The target is a DUF4878 domain-containing protein from an unclassified Prevotella, possibly a single domain of it.

Target sequence: MRNILFCAAFGLLAMGCSDKDPRDMAAEAAKAYYDSLMAGGYGFFVDGVYRSDSIPSSYRDQLVVNAKMYVYELKEEHNGVNDIRIVRSSADSVSKVTNVFLMLCFGDSVNEEIVVPMVEKDGKWLMK

Starting binder sequence: MKKVSAFDVDAKEVIEELREVPGENPILIEIDKNGRKYIIFVHYNKEDDRFKIYLFVKNGDDFDLESVESDLDEDEALEALIKIVEEIQ

Co-folded model of the target and the binder:
Amino acid sequence: MRNILFCAAFGLLAMGCSDKDPRDMAAEAAKAYYDSLMAGGYGFFVDGVYRSDSIPSSYRDQLVVNAKMYVYELKEEHNGVNDIRIVRSSADSVSKVTNVFLMLCFGDSVNEEIVVPMVEKDGKWLMK
Amino acid sequence: MKKVSAFDVDAKEVIEELREVPGENPILIEIDKNGRKYIIFVHYNKEDDRFKIYLFVKNGDDFDLESVESDLDEDEALEALIKIVEEIQ
């Protein structure tokens, strides 16, 4: 039995749904991951990293604790993160990576620029 | 990152490793006991010669911070780590 209608409808919807620049979509995704991290969404952040293979739950647990500790250290050293701003994004057509530049604006008025390499997999933007 | 069971934890070895290795990478000790998962996060600040020890307890997909010991010297860190491991037992 063929399910041609389901495949065709899914393909057409995917092609017809996006007018946005992929670089802007990658930048919004990177900001969303980091906003969620700073708000306590550690699992969401950890799961936002692209991995070619699944990881054991015990390793994922360590990554969640590491993410929490990163945020705790920023609270202690810089009084936390007040804002995250998209500076720019740059797509590399050869590697298929979009590098998103975020500005972390700390509570002590120090700013730090970070680079978040992003890849698109199955319609989702993930950190690399 | 070092995975250690409750019966295999050598607190002196953990403290010595933190002091000996380059950098300030923490050691994470994972203990599974009576259906509970604990992660002990041990950090050494080489500039200050001070340790911090965090005890996390798994709650669903997240970890709750159970305790923090800060500004510990080597002897205090060793004693605190031993006590935490024993209390989990």

All structures here are computed rather than measured, as is every verdict on whether binding improves, declines or holds.

Problem 1. The starting binder is the first template. Its Glu30, on strand 2, lies near the like charge of target Asp61. What does E30L do?

Solution. The calculation disfavors it, and the template stays. Removing a repulsion might seem helpful, but the model cannot place this design on the target with confidence, so contacts offer no explanation.

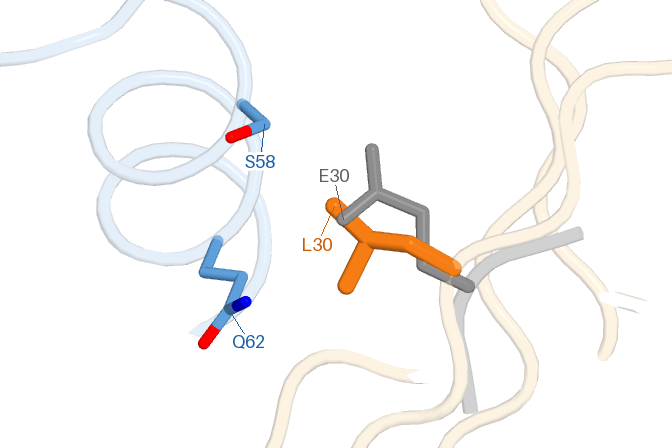
E30L near target Ser58 and Gln62, with the old side chain gray, the new one orange and target residues blue. The close-ups each come from a single predicted structure, whose polar contacts are dashed; some don't hold up in repeat predictions, and the text doesn't count them.

Problem 2. Binder Lys58, on strand 4, rests against target Asp61 and forms a salt bridge with it. How does K58E fare?

Solution. It is predicted to weaken binding greatly and is dropped. No reliable pose emerges. The substitution probably trades an attraction to the target's carboxylate for a repulsion.

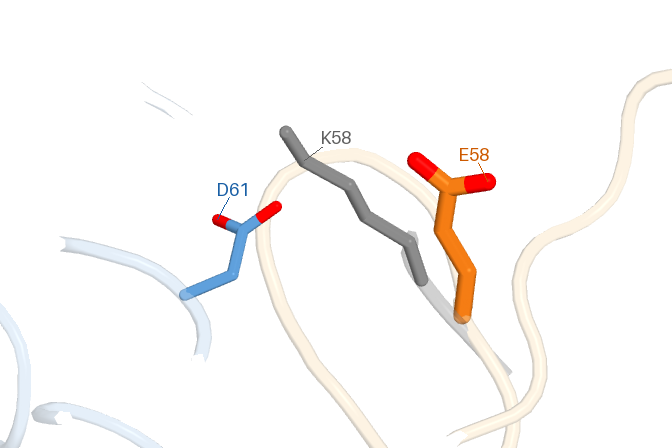
K58E beside target Asp61.

Problem 3. Binder Tyr54, also on strand 4, packs against target Met69. What follows from Y54W?

Solution. This design is superior by the score and becomes the template. Trp54 keeps Met69 and also reaches target Tyr72 and Glu73, so the broader indole ring likely helps by covering more of the helix. Binder Val68 now meets Tyr72, and binder Lys52 switches its salt bridge from target Glu76 to Glu73. Binder Glu30 no longer crowds target Asp61, while binder Lys58 stops packing on that residue but keeps the salt bridge.

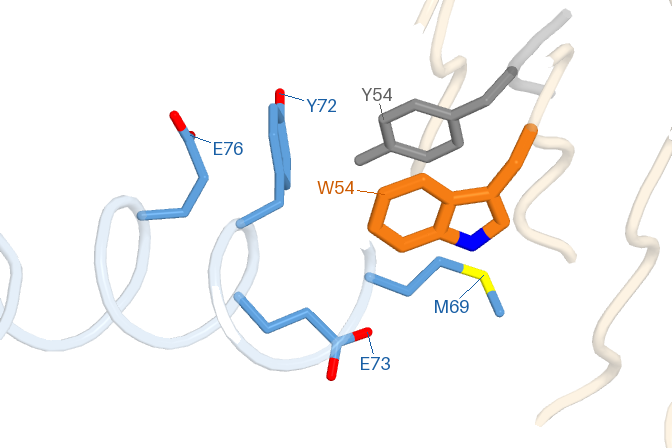
Y54W with target Met69, Tyr72, Glu73 and Glu76.

Problem 4. On strand 5, binder Leu65 lies against target Tyr72. What is the effect of L65Y?

Solution. The calculation strongly disfavors it, leaving the template unchanged. The binding pose becomes uncertain. A rigid, longer ring with a polar tip may not fit where leucine does.

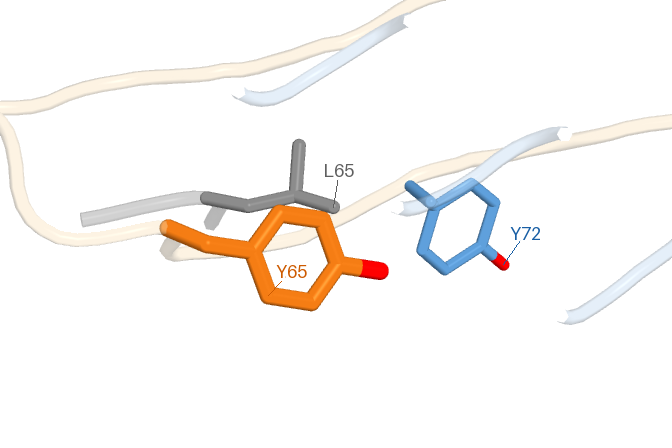
L65Y next to target Tyr72.

Problem 5. Binder Phe56, on strand 4, packs against target Val65, Lys68 and Met69. How does F56L compare?

Solution. It is far inferior by the score and is discarded. Leu56 still touches Val65 and Lys68 but misses Met69, suggesting that the phenyl ring's reach matters as well as its hydrophobicity. Binder Lys3 also loses a hydrogen bond to target Ser58. Added packing of binder Leu28 on target Val65 and binder Lys58 on target Asp61 does not compensate.

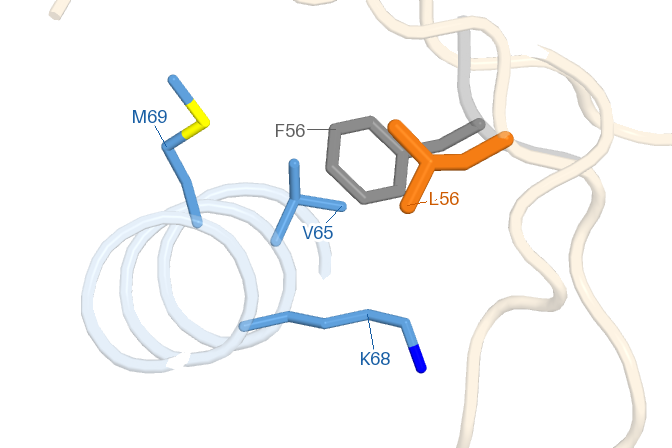
F56L with target Val65, Lys68 and Met69.

Problem 6. Binder Lys52, on strand 4, forms a salt bridge with target Glu73. What happens with K52G?

Solution. Binding is predicted to weaken sharply, so Lys52 stays. The design has no dependable pose. Glycine removes a positive charge facing an acidic patch and may also loosen the strand, and either could account for the result.

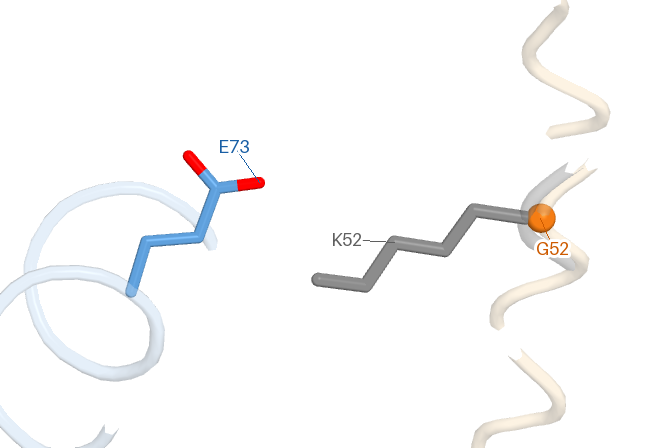
K52G, laid onto the template's pose, near target Glu73.

Problem 7. Binder Glu30 now only grazes target Ser58. Binder Phe63, on strand 5, packs on target Asp61 and Val65 and makes a backbone hydrogen bond to target Lys68. What do E30H and F63Y do together?

Solution. The pair is about level by the score and is not adopted. His30 finds no lasting partner, while Tyr63 repeats the phenylalanine's contacts, probably because the ring is preserved. The links from binder Lys3, Lys37 and Ile39 to target Ser58, Asp61 and Val65, respectively, lapse with no evident net cost.

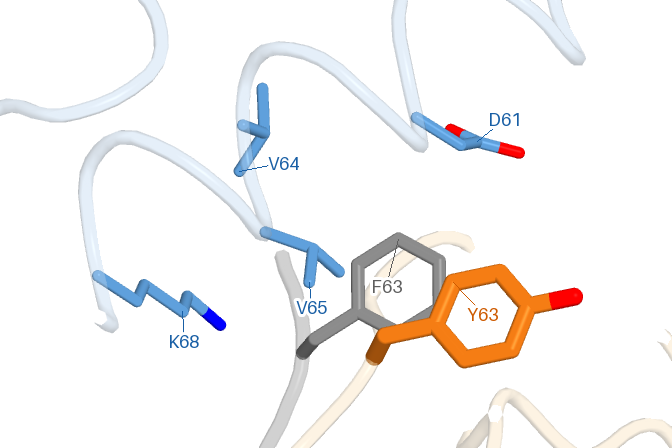
F63Y with target Asp61, Val64, Val65 and Lys68.

Problem 8. Binder Phe56 covers target Val65, Lys68 and Met69, whereas the binder's own Asp61 sits in a loop with no steady target contact. What comes of F56I with D61L?

Solution. This design is heavily disfavored by the calculation and is set aside. It cannot be placed confidently. Losing the ring is a plausible cause, given F56L, but the loop substitution may share the blame.

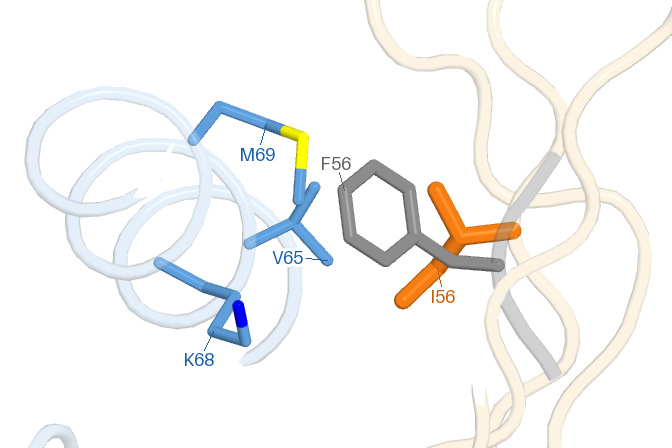
F56I with target Val65, Lys68 and Met69.

Problem 9. Binder Lys58 pairs its charge with target Asp61. How does K58Q perform?

Solution. It is predicted to weaken binding substantially, and the template stands. Gln58 makes no persistent target contact, and the hydrogen bond from binder Lys3 to target Ser58 disappears. A neutral polar side chain apparently cannot replace the positive charge.

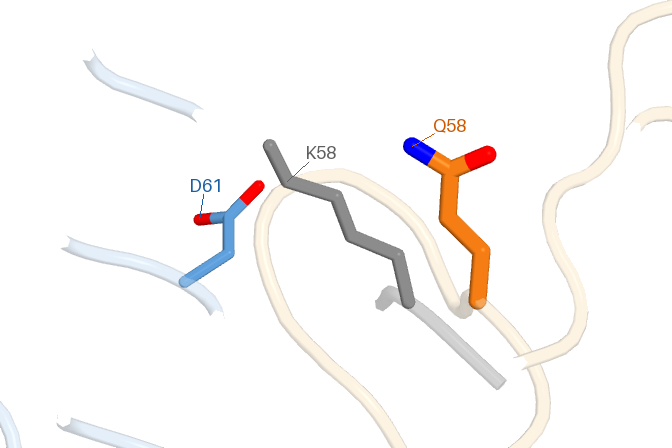
K58Q beside target Asp61.

Problem 10. Again, binder Phe56 lies on target Val65, Lys68 and Met69, and binder Asp61 has no stable partner on the target. What about F56M with D61E?

Solution. The score marks this design as far inferior, and neither substitution is kept. Its pose is unresolved. Flexible methionine may be a poor stand-in for a flat ring, though its effect cannot be separated from that of D61E.

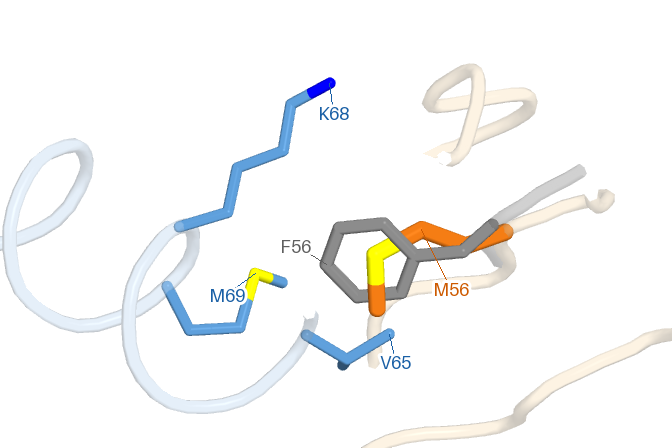
F56M with target Val65, Lys68 and Met69.

Problem 11. Binder Leu28, on strand 2, packs against target Gln62. What does L28A change?

Solution. Predicted binding is about the same, so the template is retained. Ala28 only brushes Gln62, but binder Glu30 gains a hydrogen bond to it. Target Val65 gains contact with binder Phe41 and loses binder Ile39. Leucine's bulk seems dispensable. Binder Lys37 and Lys58 also lose their salt bridges to target Asp61, and the contacts do not explain why this costs so little.

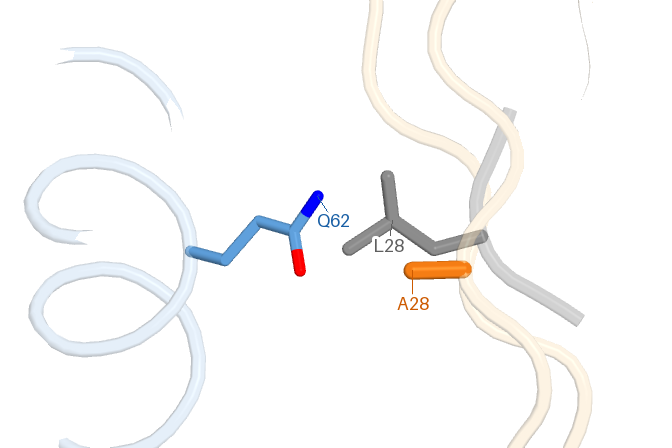
L28A next to target Gln62.

Problem 12. Binder Phe56 and Phe63 flank target Val65. The former also touches target Lys68 and Met69, and the latter packs on target Asp61 and bonds to Lys68 through its backbone. How do F56Y and F63R fare?

Solution. The calculation strongly disfavors the combination, which is dropped. No trustworthy pose results. The tyrosine hydroxyl may be hard to bury, or arginine may suit the hydrophobic Val65 poorly, but neither substitution is tested alone.

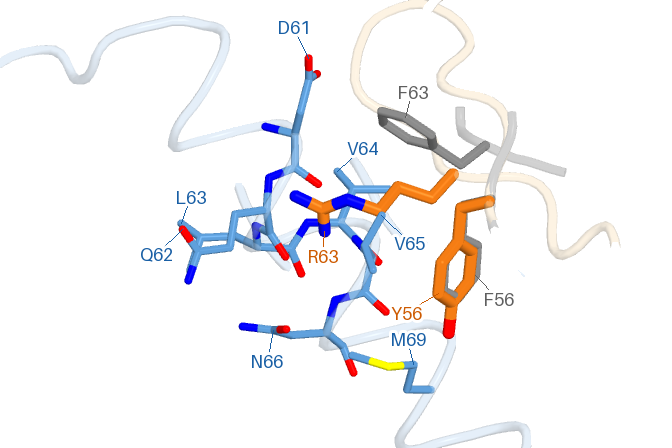
F56Y and F63R, laid onto the template's pose, along target Asp61 through Asn66 and Met69.

Problem 13. On strand 1, binder Lys3 makes a hydrogen bond to target Ser58. What is the effect of K3T?

Solution. It is predicted to strengthen binding, and this design becomes the template. Thr3 bonds to target Gln62 instead, as does binder Glu30, and binder Lys58 packs on target Asp61 again. Threonine is short and well suited to strands, so it may hold a hydrogen bond more steadily than flexible lysine.

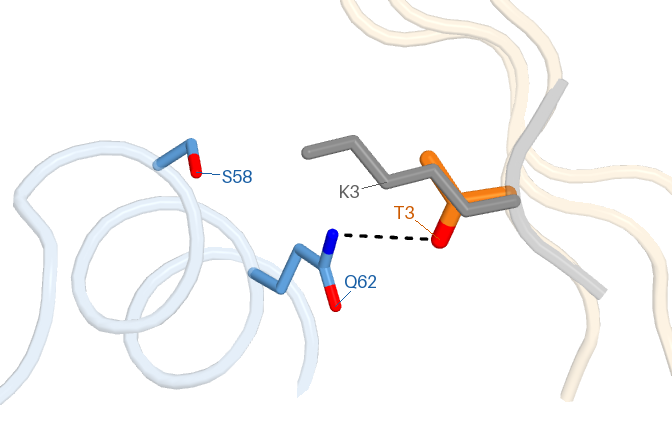
K3T with target Ser58 and Gln62.

Problem 14. In this template, binder Lys58 both packs on target Asp61 and forms a salt bridge with it. What does K58G do?

Solution. It is much inferior by the score and is not kept. Gly58 has no lasting contact with the target. Glutamate, glutamine and glycine all lack lysine's positive charge, the simplest explanation for their shared outcome, although glycine may unsettle the strand too.

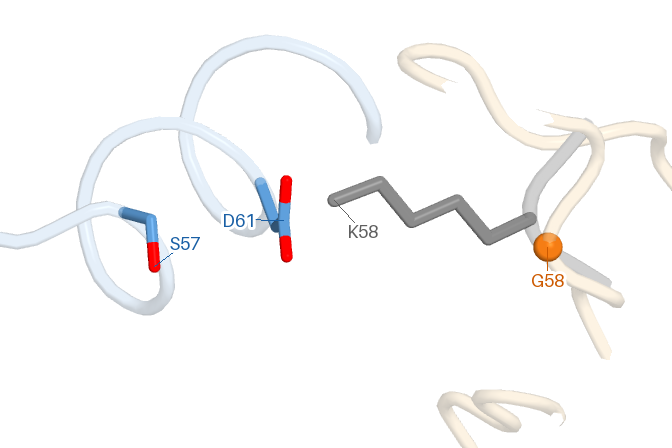
K58G near target Ser57 and Asp61.

Problem 15. Binder Ile39, on strand 3, packs against target Asp61 and Val65. How does I39F compare?

Solution. The calculation disfavors it, so Ile39 remains. Phe39 keeps those contacts and adds target Gln62, and binder Phe41 reaches Val65. However, binder Thr3 and Glu30 lose their hydrogen bonds to Gln62, and binder Lys58 no longer packs on target Asp61. The ring appears to disturb better interactions than it supplies.

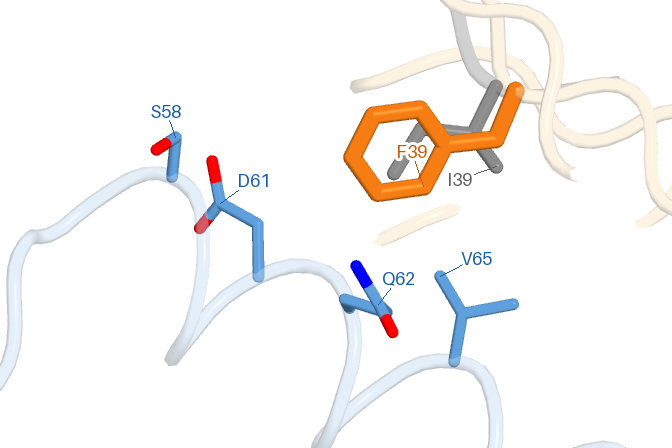
I39F with target Ser58, Asp61, Gln62 and Val65.

Problem 16. Binder Phe41, on strand 3, touches target Met69, while binder Leu55, on strand 4, has no steady target contact. What results from F41A with L55E?

Solution. The pair is favored by the calculation, giving a new template. Ala41 still packs on Met69, and Glu55 also makes no steady contact, so the contacts do not explain the gain. Alanine might relieve crowding, or glutamate might suit the binder's own surface, but neither can be credited individually.

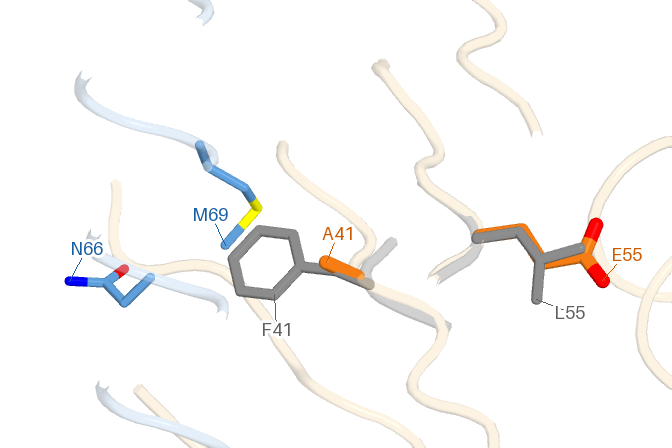
F41A and L55E, shown with target Asn66 and Met69.

Problem 17. Binder Leu28 and Glu30 both pack on target Gln62, and Glu30 also hydrogen-bonds to it. What do L28H and E30L do together?

Solution. Predicted binding hardly moves, and the template is unchanged. His28 packs on Gln62 and hydrogen-bonds to it and to target Asn66, while Leu30 and binder Ile39 simply rest against Gln62. These gains may offset the loss of Glu30's hydrogen bond and of the salt bridge from binder Lys37 to target Asp61.

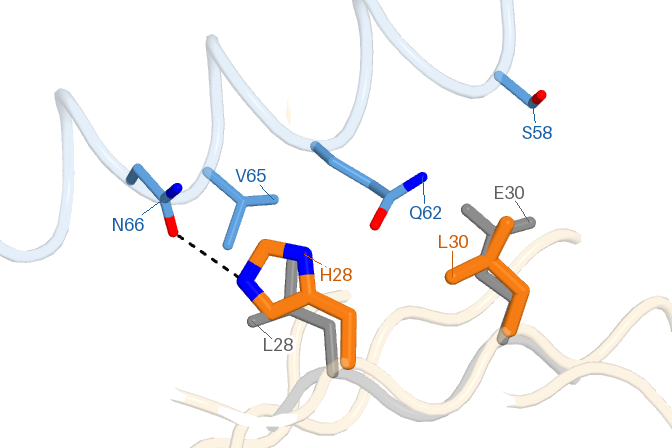
L28H and E30L with target Ser58, Gln62, Val65 and Asn66.

Problem 18. With binder Glu30 packed on and hydrogen-bonded to target Gln62, what does E30L do alone?

Solution. The calculation is roughly indifferent, and Glu30 stays. Leu30 keeps the packing without the hydrogen bond, and binder Ile39 gains contact with Gln62. Target Asp61 loses its salt bridge with binder Lys37 and its packing with binder Lys58. Since E30L is disfavored in the starting binder, its effect seems to depend on the surrounding sequence.

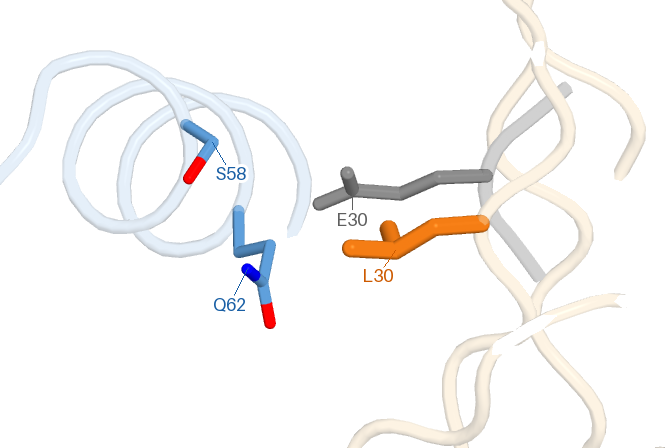
E30L with target Ser58 and Gln62.

The best design overall comes from Problem 16 and carries K3T, F41A, Y54W and L55E. It is far superior to the starting binder by the score, and its interface is modelled with confidence.

Final binder sequence: MKTVSAFDVDAKEVIEELREVPGENPILIEIDKNGRKYIIAVHYNKEDDRFKIWEFVKNGDDFDLESVESDLDEDEALEALIKIVEEIQ

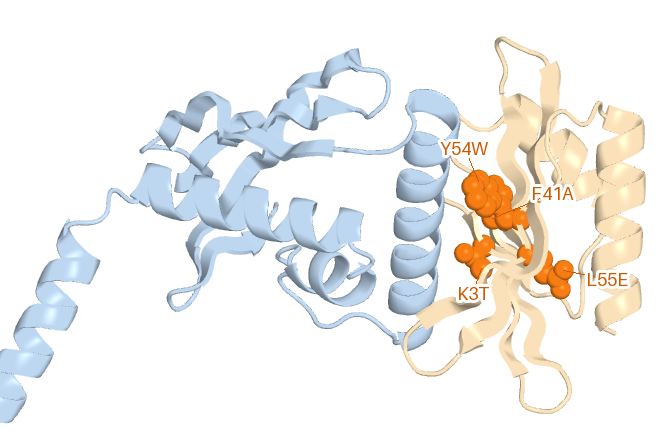
The whole final complex, with the target pale blue, the binder pale orange and side chains that differ from the start as orange spheres.

The predictions favor a binder sheet that lays hydrophobic side chains along the target's helical face at Val65, Lys68, Met69 and Tyr72. On the binder, that means tryptophan at 54, phenylalanine at 56 and an aromatic ring at 63, with compact Ile39 and Leu65 alongside. Alanine suffices at 41, at least together with Glu55.

Around this core, the predictions favor complementary charges: binder Lys58 facing target Asp61, and binder Lys52 facing target Glu73 and Glu76. Binder Asp62 also pairs with target Lys68, though it is never varied. Near target Gln62, a short hydrogen-bonding threonine is preferred at binder position 3, while 28 and 30 are more forgiving. The calculations argue against removing the binder's lysines at 52 or 58, giving up its ring at 56, or introducing rings at 39 or 65.